# Fitting a minibinder to a ferritin-like protein, side chain by side chain

A tryptophan marks one end of this binding site, offering its broad indole ring to an approaching helix. From there, a largely hydrophobic surface runs past a small polar patch to an arginine-bearing loop. The target is a ferritin-like domain-containing protein from Bacillales, and the binder is a 77-residue minibinder that meets it with two helices.

Target sequence: MEFCFTEWRDYFRRNQSAVKELNCKYDQLSETERRVICSSVQQFQIGESSEGLFLIAAAKRFLKDCADKSYLEALILFIQDEQRHAGELEIFMNRHNIPKLEKHWVDQVFRRLRRFASLEQSITVLLTAEIIAAVYYDALKNVTGSVCLRSICGQILIDEEKHIEFQAEALHKFGRRRLKITNTCAVFSRFILLTGTLPVVWLYHRKVLKAGGKHFFVYLKEAYQEYVRAETLINT

Starting binder sequence: NKDEDFIAKLYMAFVFLVHLLFQVVIADEDDVNDDDDDDDDDDDDDDDDNFERLLKLVARAVKVALEFFDELFSDPR

This is the structural model for those sequences.
């Protein structure tokens, strides 16, 4: 009962049934915009897919003595959201002849970090990616003249707000089992990961971020605002 | 921009290691609390066993970071 996520499961079910069918068939994208966004969209598209089977297995191990399956059910629905995001971005990319990447080293770092130790570490890394993605997709939504991409970004922003809240709730429940000093250490762990990652994301995505109205300090401010909101949820 | 990529990878290797070391500290507390719940003092000295456990976790974090560093710099792109 202390690990009950029934409201989150029900939310994800309702949200998924309300998601509108994507249609990029007649979508238009200028060559000037395509050149600005191409590399950036490629990199975020590969980062949208999670290793769902790994996360499910980790959650099953964590919950082996728990009769309530609502967290596992909610986690499966969360993974389906990520898969839809990756698939819809791929549809957009195919429409405009933007090839998928096979790999990118930043994504590989995050995948390696997610597999270190525990479910909590996996969720910590996912939360960090979601915070950064929220700032990025807002900028991309502001940049794009593509109706299709604007619709994709709009839905991703809705979903990621709830993904952040969902992951923050899980991290809150992990913290209830710990000493306050160790929870402070966990706060620093998350702060270091976000703070360290922000310059690297800027290096590879600054053209889109700036075009979307986010110069470097606006980008940092918005990331830390989302981070503070998440930390508040985790620690209260 | 090979210089920027190299510096970014080196920087991220440092961030990666520091993050994992904090995660080792968190994991070490979880193991200690479990040991307190499970049973008695074992072996020679509880401080020695806890220290050896911490060293193993730190060694794992360092190994993961070194493998990451090797992978990052072995990839030509």
């Amino acid at each position: 009962m202390e690990f009950c996520f029934t409201e989150w499961r029900d939310y994800f079910r309702r949200n998924q049934s309300a998601v509108k069918e994507l249609n990029c068939k007649y979508d238009q994208l200028s060559e000037t915009e395509r050149r600005v966004i191409c590399s950036s969209v490629q990199q975020f598209q590969i980062g949208e897919s999670s290793e769902g089977l790994f996360l499910i297995a980790a959650a099953k191990r964590f919950l082996k003595d728990c009769a309530d399956k609502s967290y596992l059910e909610a986690l499966i629905l969360f993974i389906q959201d990520e898969q839809r995001h990756a698939g819809e971005l791929e549809i957009f990319m195919n429409r405009h002849n933007i090839p998928k990447l096979e790999k990118h080293w930043v994504d590989q770092v995050f995948r390696r970090l997610r597999r270190f130790a525990s479910l909590e570490q996996s969720i910590t890394v996912l939360l960090t990616a979601e915070i950064i993605a929220a700032v990025y997709y807002d900028a991309l939504k502001n940049v794009t003249g593509s109706v299709c991409l604007r619709s994709i970004c709009g839905q991703i922003l809705i979903d990621e707000e709830k993904h952040i809240e969902f992951q923050a709730e899980a991290l809150h429940k992990f913290g209830r089992r710990r000493l306050k000093i160790t929870n402070t250490c966990a706060v620093f762990s998350r702060f270091i990961l976000l703070t360290g990652t922000l310059p690297v994301v800027w290096l590879y995505h600054r053209k889109v971020l700036k075009a979307g109205g986010k110069h470097f300090f606006v980008y940092l401010k918005e990331a830390y605002q989302e981070y503070v909101r998440a930390e508040t949820l985790i620690n209260t | 921009n090979k210089d920027e990529d190299f510096i970014a990878k080196l920087y991220m290797a440092f961030v990666f290691l520091v993050h994992l070391l904090f995660q080792v500290v968190i994991a070490d507390e979880d193991d200690v609390n479990d040991d307190d719940d499970d049973d008695d003092d074992d072996d020679d000295d509880d401080d020695d066993d806890n220290f050896e456990r911490l060293l193993k976790l730190v060694a794992r974090a360092v190994k993961v970071a070194l493998e990451f560093f090797d992978e990052l710099f072995s990839d030509p792109r």

All structures and binding outcomes here are computed predictions, not measurements. Each candidate makes one or two replacements in the baseline, meaning the best binder so far.

## 1. E4M

E4, near the start of binder helix 1, rests against target L203. Compared with the baseline, the predicted binding outcome for E4M is a loss. Methionine only grazes L203, and farther along, binder Q23 loses its hydrogen bond to target Q121. A greasier side chain apparently buys no extra packing here.

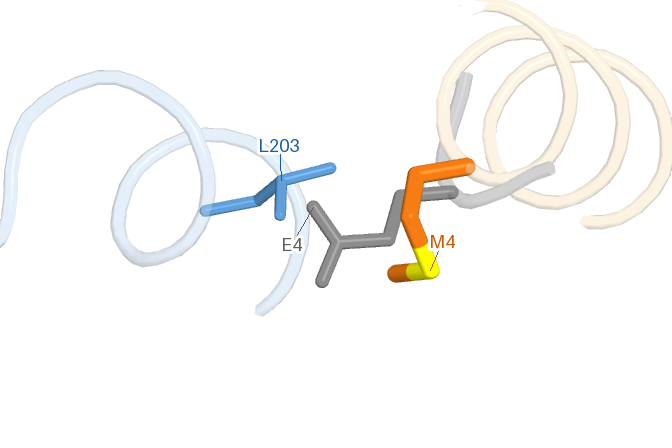
E4M beside target L203, with the old side chain in gray, the new one in orange and target residues in blue. The close-ups each come from a single predicted structure, whose polar contacts are dashed; the discussion ignores those that don't recur across predictions.

## 2. F16A and E29D

In helix 1, F16 lies against target V109, R112 and L113, while E29 hydrogen-bonds to target T182 and the L179 backbone. The short version for this pair: likely far worse binding. No reliable bound arrangement emerges. Removing the ring could leave a cavity, and the shorter aspartate might miss its partners, but the effects can't be separated.

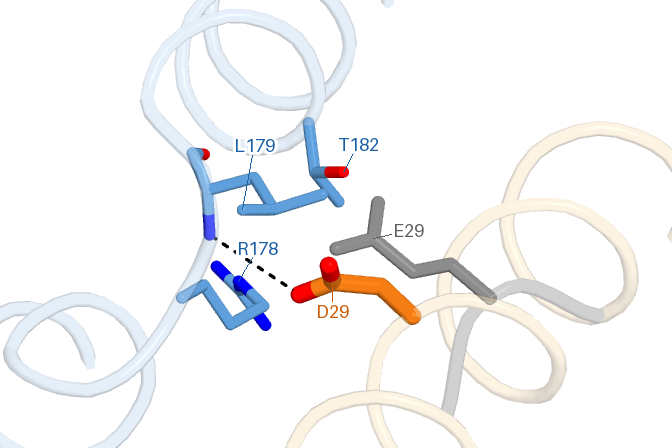
E29D with target R178, L179 and T182.

## 3. V64Q

V64, on binder helix 2, touches target R112. So here's the deal with V64Q: it is predicted to bind much worse. The binder can't be placed with confidence. Perhaps this spot needs a nonpolar surface against the arginine's carbon chain, which an amide supplies poorly.

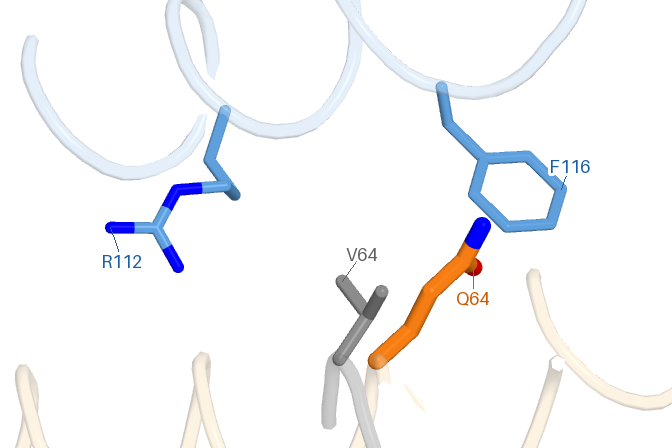
V64Q overlaid on the earlier design's pose, near target R112 and F116.

## 4. I26Y

I26, late in helix 1, nestles against target T182, C185 and A186. The I26Y candidate is classified as strongly affinity-reducing in the prediction. There is no trustworthy complex to inspect, but tyrosine is plausibly too large for a place where the helices come close.

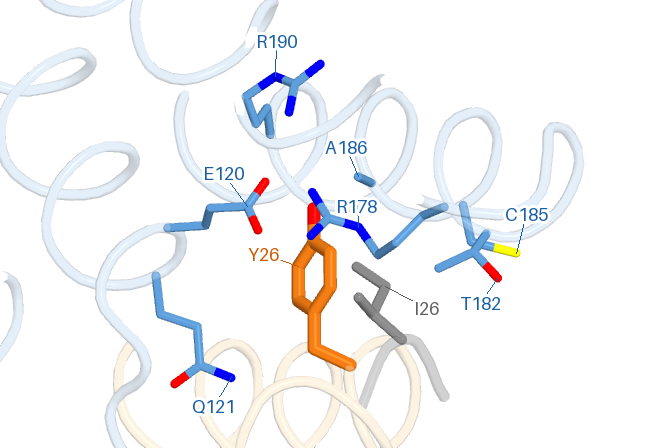
I26Y among target residues including T182, C185 and A186.

## 5. H19E

H19, midway along helix 1, hydrogen-bonds to target Q121 and S189 and contacts L193. H19E, applied to this binder, is expected to yield a far looser complex. The binding geometry becomes uncertain. A likely cause is that glutamate puts a negative charge in a sheltered site suited to a neutral, hydrogen-bonding ring.

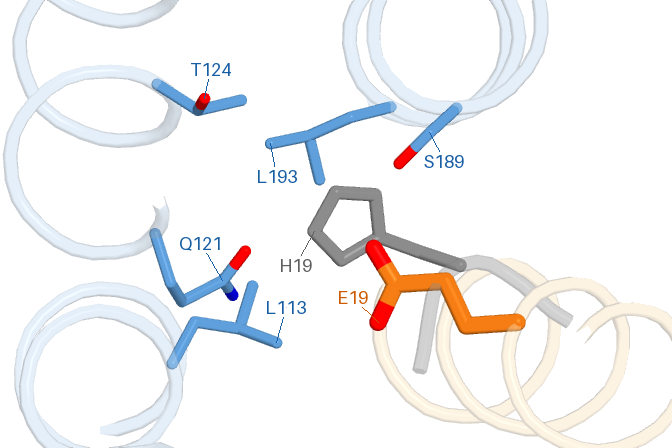
H19E overlaid on the earlier pose, with target Q121, S189 and L193 among its neighbors.

## 6. E29Q

E29, at the far end of helix 1, touches and hydrogen-bonds to target L179 and T182. Set against the baseline, the computed binding outcome for E29Q is a gain. Glutamine keeps the contact and hydrogen bond with T182 but lets go of L179, so the contacts alone don't explain it. Shedding a charge from a very acidic stretch of the binder may make this end easier to bury. E29Q joins the baseline.

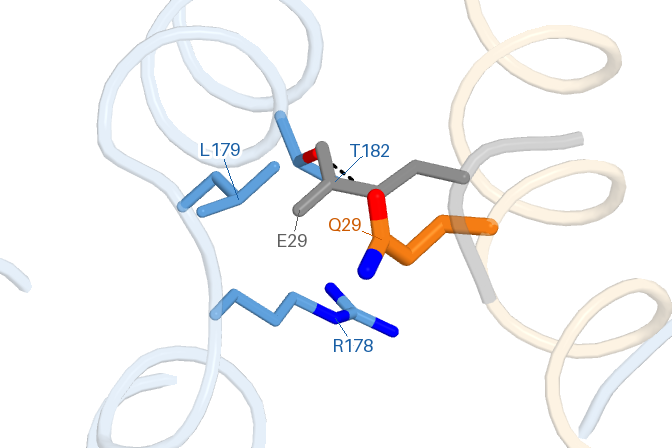
E29Q beside target R178, L179 and T182.

## 7. R60L and L72F

On helix 2, R60 just brushes target F116, and L72 leans on the target's tryptophan, W105. In short, expect much worse binding from this pair. No dependable complex is found. Phenylalanine may crowd W105, or losing the arginine may disturb the binder itself.

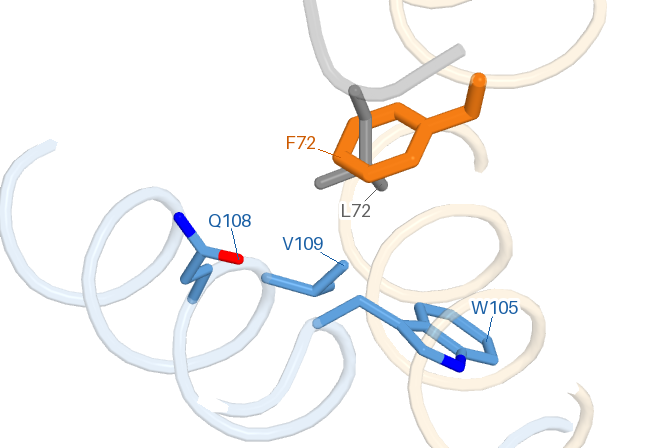
L72F overlaid on the earlier pose, near target W105, Q108 and V109.

## 8. F68L

In the baseline, F68 on helix 2 spans target Q108, V109 and R112. Here's the deal with F68L: the modelled binding is worse. Leucine retains only V109, and a new salt bridge between binder E67 and target R112 apparently doesn't compensate. The ring's breadth seems to be what this position needs.

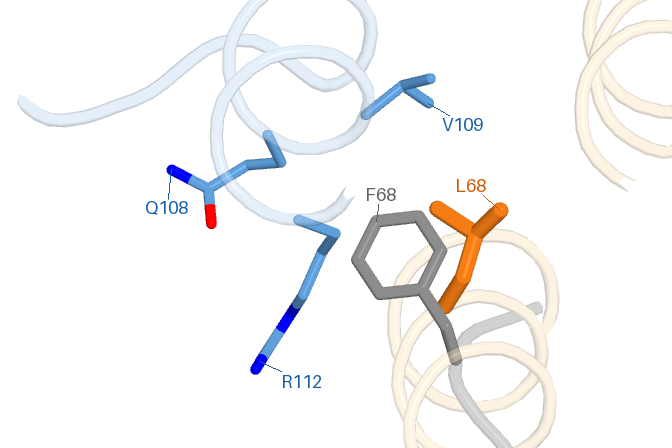
F68L facing target Q108, V109 and R112.

## 9. Y11R and F16Y

In helix 1, Y11 covers target G196 and V200 and hydrogen-bonds to the G196 backbone, while F16 meets target V109, R112 and L113. This candidate's predicted classification is strongly affinity-reducing. It has no well-defined placement. Arginine may cover the glycine less well than a flat ring does, and the new hydroxyl at binder position 16 may be buried without a partner.

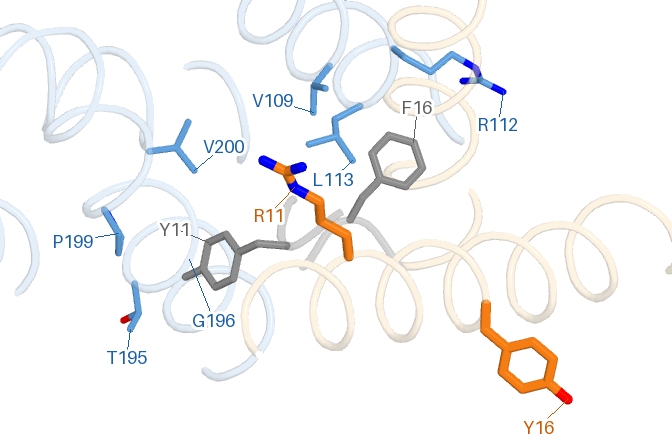
Y11R and F16Y overlaid on the earlier pose, with target residues including V109, L113, G196 and V200.

## 10. M12S and V64W

M12 on helix 1 sits against target W105 and V109, while V64 on helix 2 now only skims target R112 and F116. Together, these replacements yield a far looser binder in the prediction. No convincing bound structure results. Serine probably leaves a hydrophobic space unfilled, and tryptophan may be oversized, though neither is tested alone.

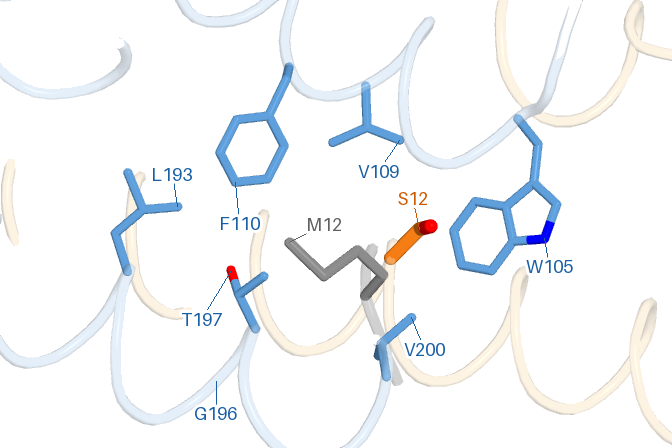
M12S overlaid on the earlier pose, with target residues including W105, V109 and T197.

## 11. A8Y

A8, early in helix 1, lies against target W105. Relative to the baseline, the predicted binding outcome for A8Y is a large loss. The binder's position is no longer clear. Alanine's small methyl group probably lets the helix approach the indole, whereas tyrosine would push the two apart.

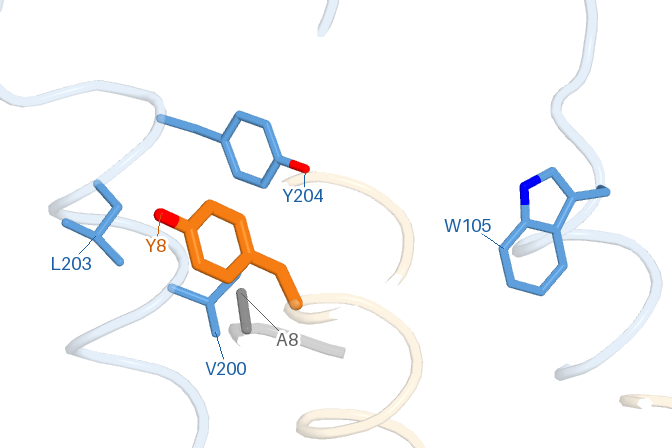
A8Y with target W105, V200, L203 and Y204.

## 12. D30L and R60S

D30, at the end of helix 1, forms a salt bridge with target R178, and R60 on helix 2 has a glancing contact with target F116. The short version: likely much worse binding. Leucine still touches R178 but can't pair with its charge, while serine stays at the fringe of F116. The lost salt bridge is the natural suspect, although R60S may contribute.

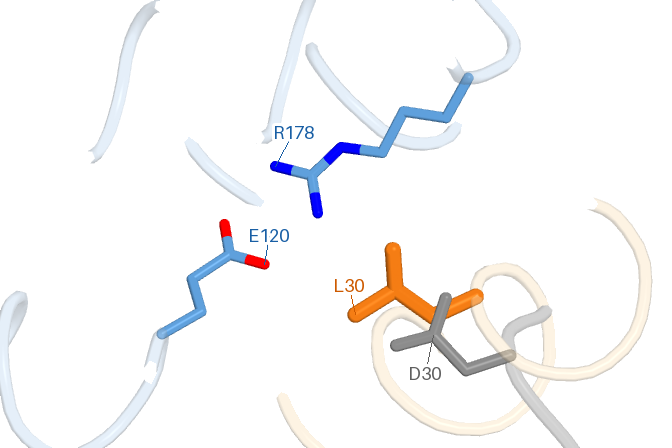
D30L near target E120 and R178.

## 13. F16V and L72I

F16 on helix 1 bridges target V109, R112 and L113, and L72 on helix 2 contacts target W105. So here's the deal with this candidate: it is expected to bind worse. Valine reaches only L113, isoleucine has no lasting target contact, and binder D75 loses its salt bridge to target K103. Both new residues are beta-branched, which may cost helix stability as well as reach.

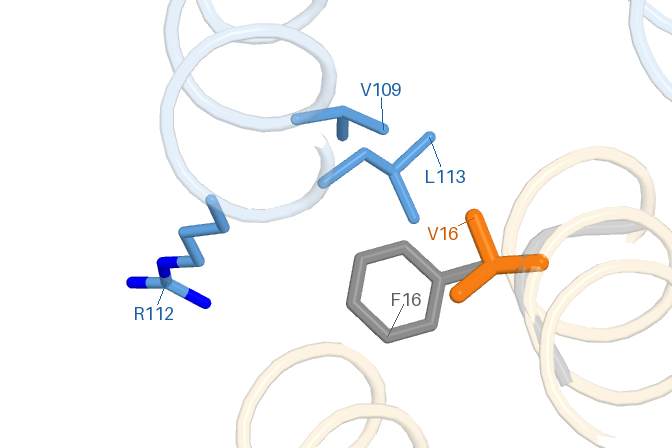
F16V facing target V109, R112 and L113.

## 14. A27Q and V64F

A27 on helix 1 makes no consistent target contact, and V64 on helix 2 only grazes target R112 and F116. The computed classification for this pair is affinity-enhancing. Phenylalanine settles against target R112, R115 and F116, while glutamine lightly touches target A117 and S118. The ring plausibly fills space that valine leaves open, but neither replacement is tested alone. Both are carried forward with E29Q.

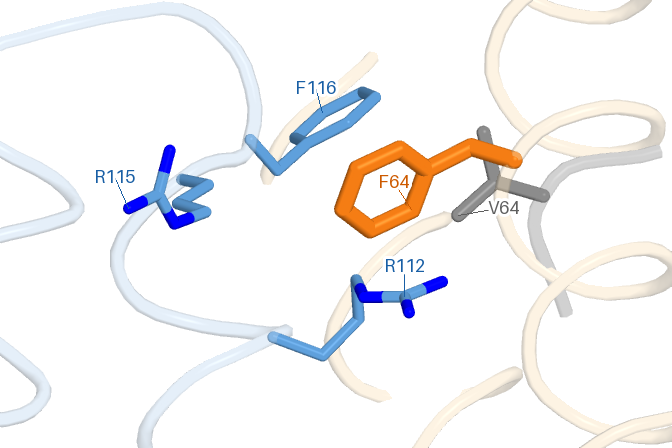
V64F with target R112, R115 and F116.

## 15. I26V and R60K

I26 on helix 1 now contacts target C185 and A186, and R60 on helix 2 has no stable partner on the target. Applied to this binder, the pair yields predicted binding about equal to the baseline's. Valine touches target T182, C185 and A186, and lysine remains unengaged. Elsewhere, added packing may offset hydrogen bonds lost by binder H19 and Q23. The baseline stays as it is.

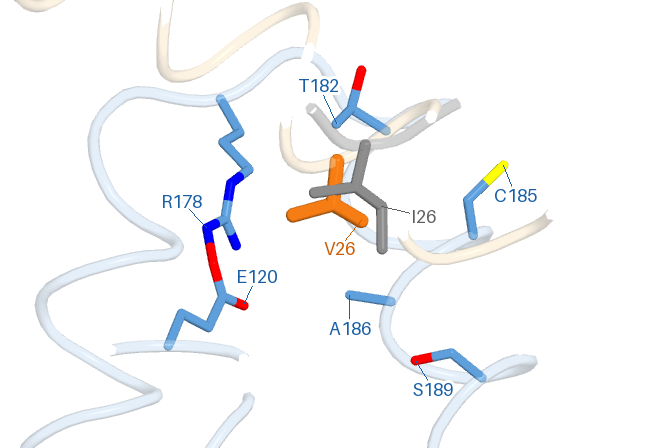
I26V among target residues including T182, C185 and A186.

## 16. M12L and I26V

In helix 1, M12 reaches target W105, V109 and T197, while I26 meets target C185 and A186. Against the baseline, the modelled binding outcome is a large loss. Leucine keeps only W105, whereas valine preserves the isoleucine's contacts. Since I26V is tolerated alongside R60K, M12L is the likelier cause: a branched side chain may not thread between target helices as methionine does.

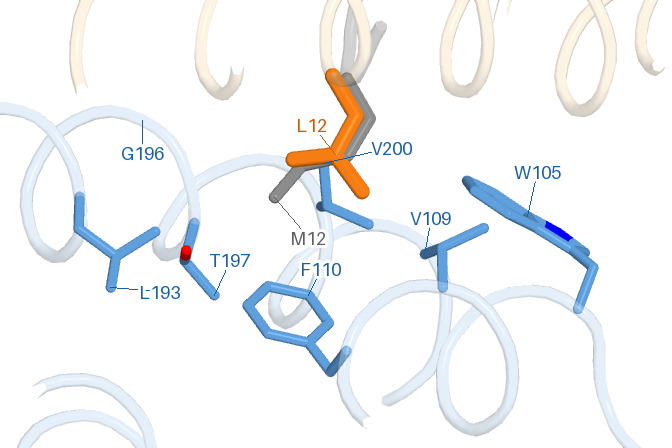
M12L with target residues including W105, V109 and T197.

## 17. Y11E and I26P

Y11 lies over target G196 and V200, and I26, farther along helix 1, abuts target C185 and A186. Put briefly, binding is likely far worse. No credible docked arrangement appears. Glutamate swaps an aromatic surface for a charge and proline tends to disrupt helices, so either could be responsible.

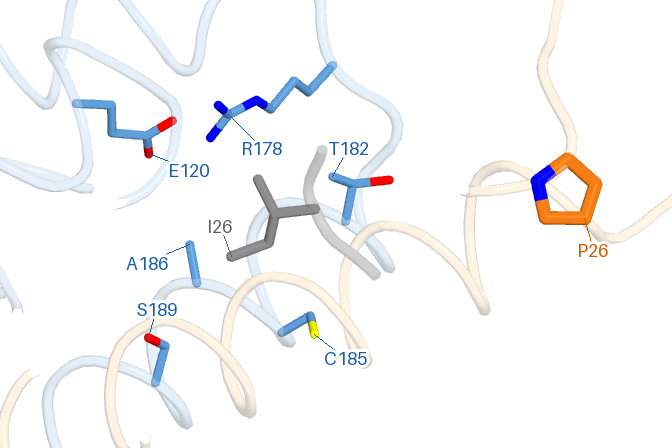
I26P overlaid on the earlier pose, near target residues including T182, C185 and A186.

## 18. E4M and F68Q

E4 on helix 1 now only brushes target L203, while F68 on helix 2 covers target Q108, V109 and R112. The deal with this candidate is that it binds much worse in the prediction. Methionine remains marginal at L203, and glutamine holds only R112. The loss of the ring probably matters, as with F68L, though E4M is also unfavorable on its own in candidate 1.

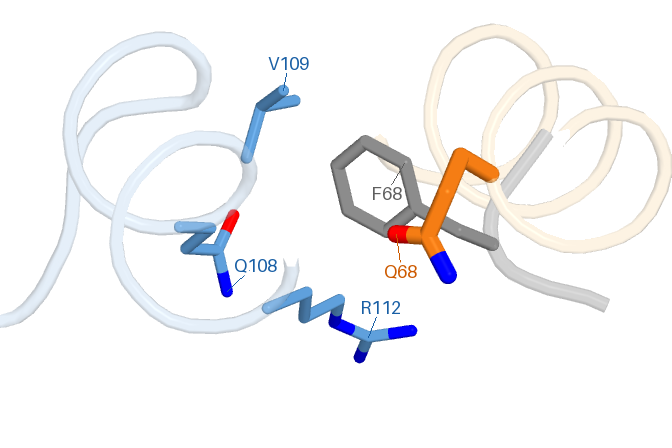
F68Q facing target Q108, V109 and R112.

## What this target wants from a binder

The best design overall is candidate 14, which carries A27Q, E29Q and V64F and is predicted to bind better than the starting binder.

Final binder sequence: NKDEDFIAKLYMAFVFLVHLLFQVVIQDQDDVNDDDDDDDDDDDDDDDDNFERLLKLVARAVKFALEFFDELFSDPR

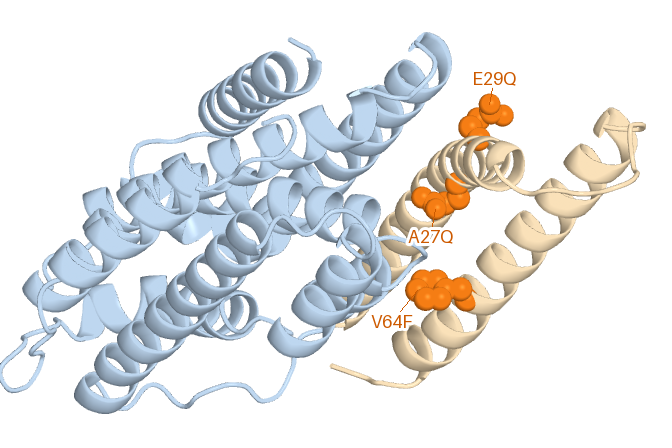
The whole final complex, with the target in pale blue, the binder in pale orange and the side chains changed by A27Q, E29Q and V64F as orange spheres.

Binder helix 1 carries most of the interface. The predictions favor a small residue at position 8 against target W105, a flexible methionine at 12, tyrosine at 11 over target G196, and phenylalanine at 16 against target V109, R112 and L113. Binder H19 and Q23 supply hydrogen bonds to target Q121 and S189, and binder F22 covers target F188 and I192, though positions 22 and 23 are never varied. Toward the helix's end, the favored choices are compact isoleucine or valine at 26, neutral glutamine at 29 and an aspartate at 30 that pairs with target R178.

On helix 2, the predictions favor phenylalanines at 64 and 68, flanking target R112, with the former introduced alongside glutamine at 27. Many of these preferences come from paired replacements, so the firmest are those tested alone, at binder positions 8, 19, 26, 29 and 68.

The predictions argue against bulky rings at 8 or 26, a negative charge at 19, glutamine at 64 and methionine at 4. They also favor leaving M12, the aromatic contacts and the D30 salt bridge intact.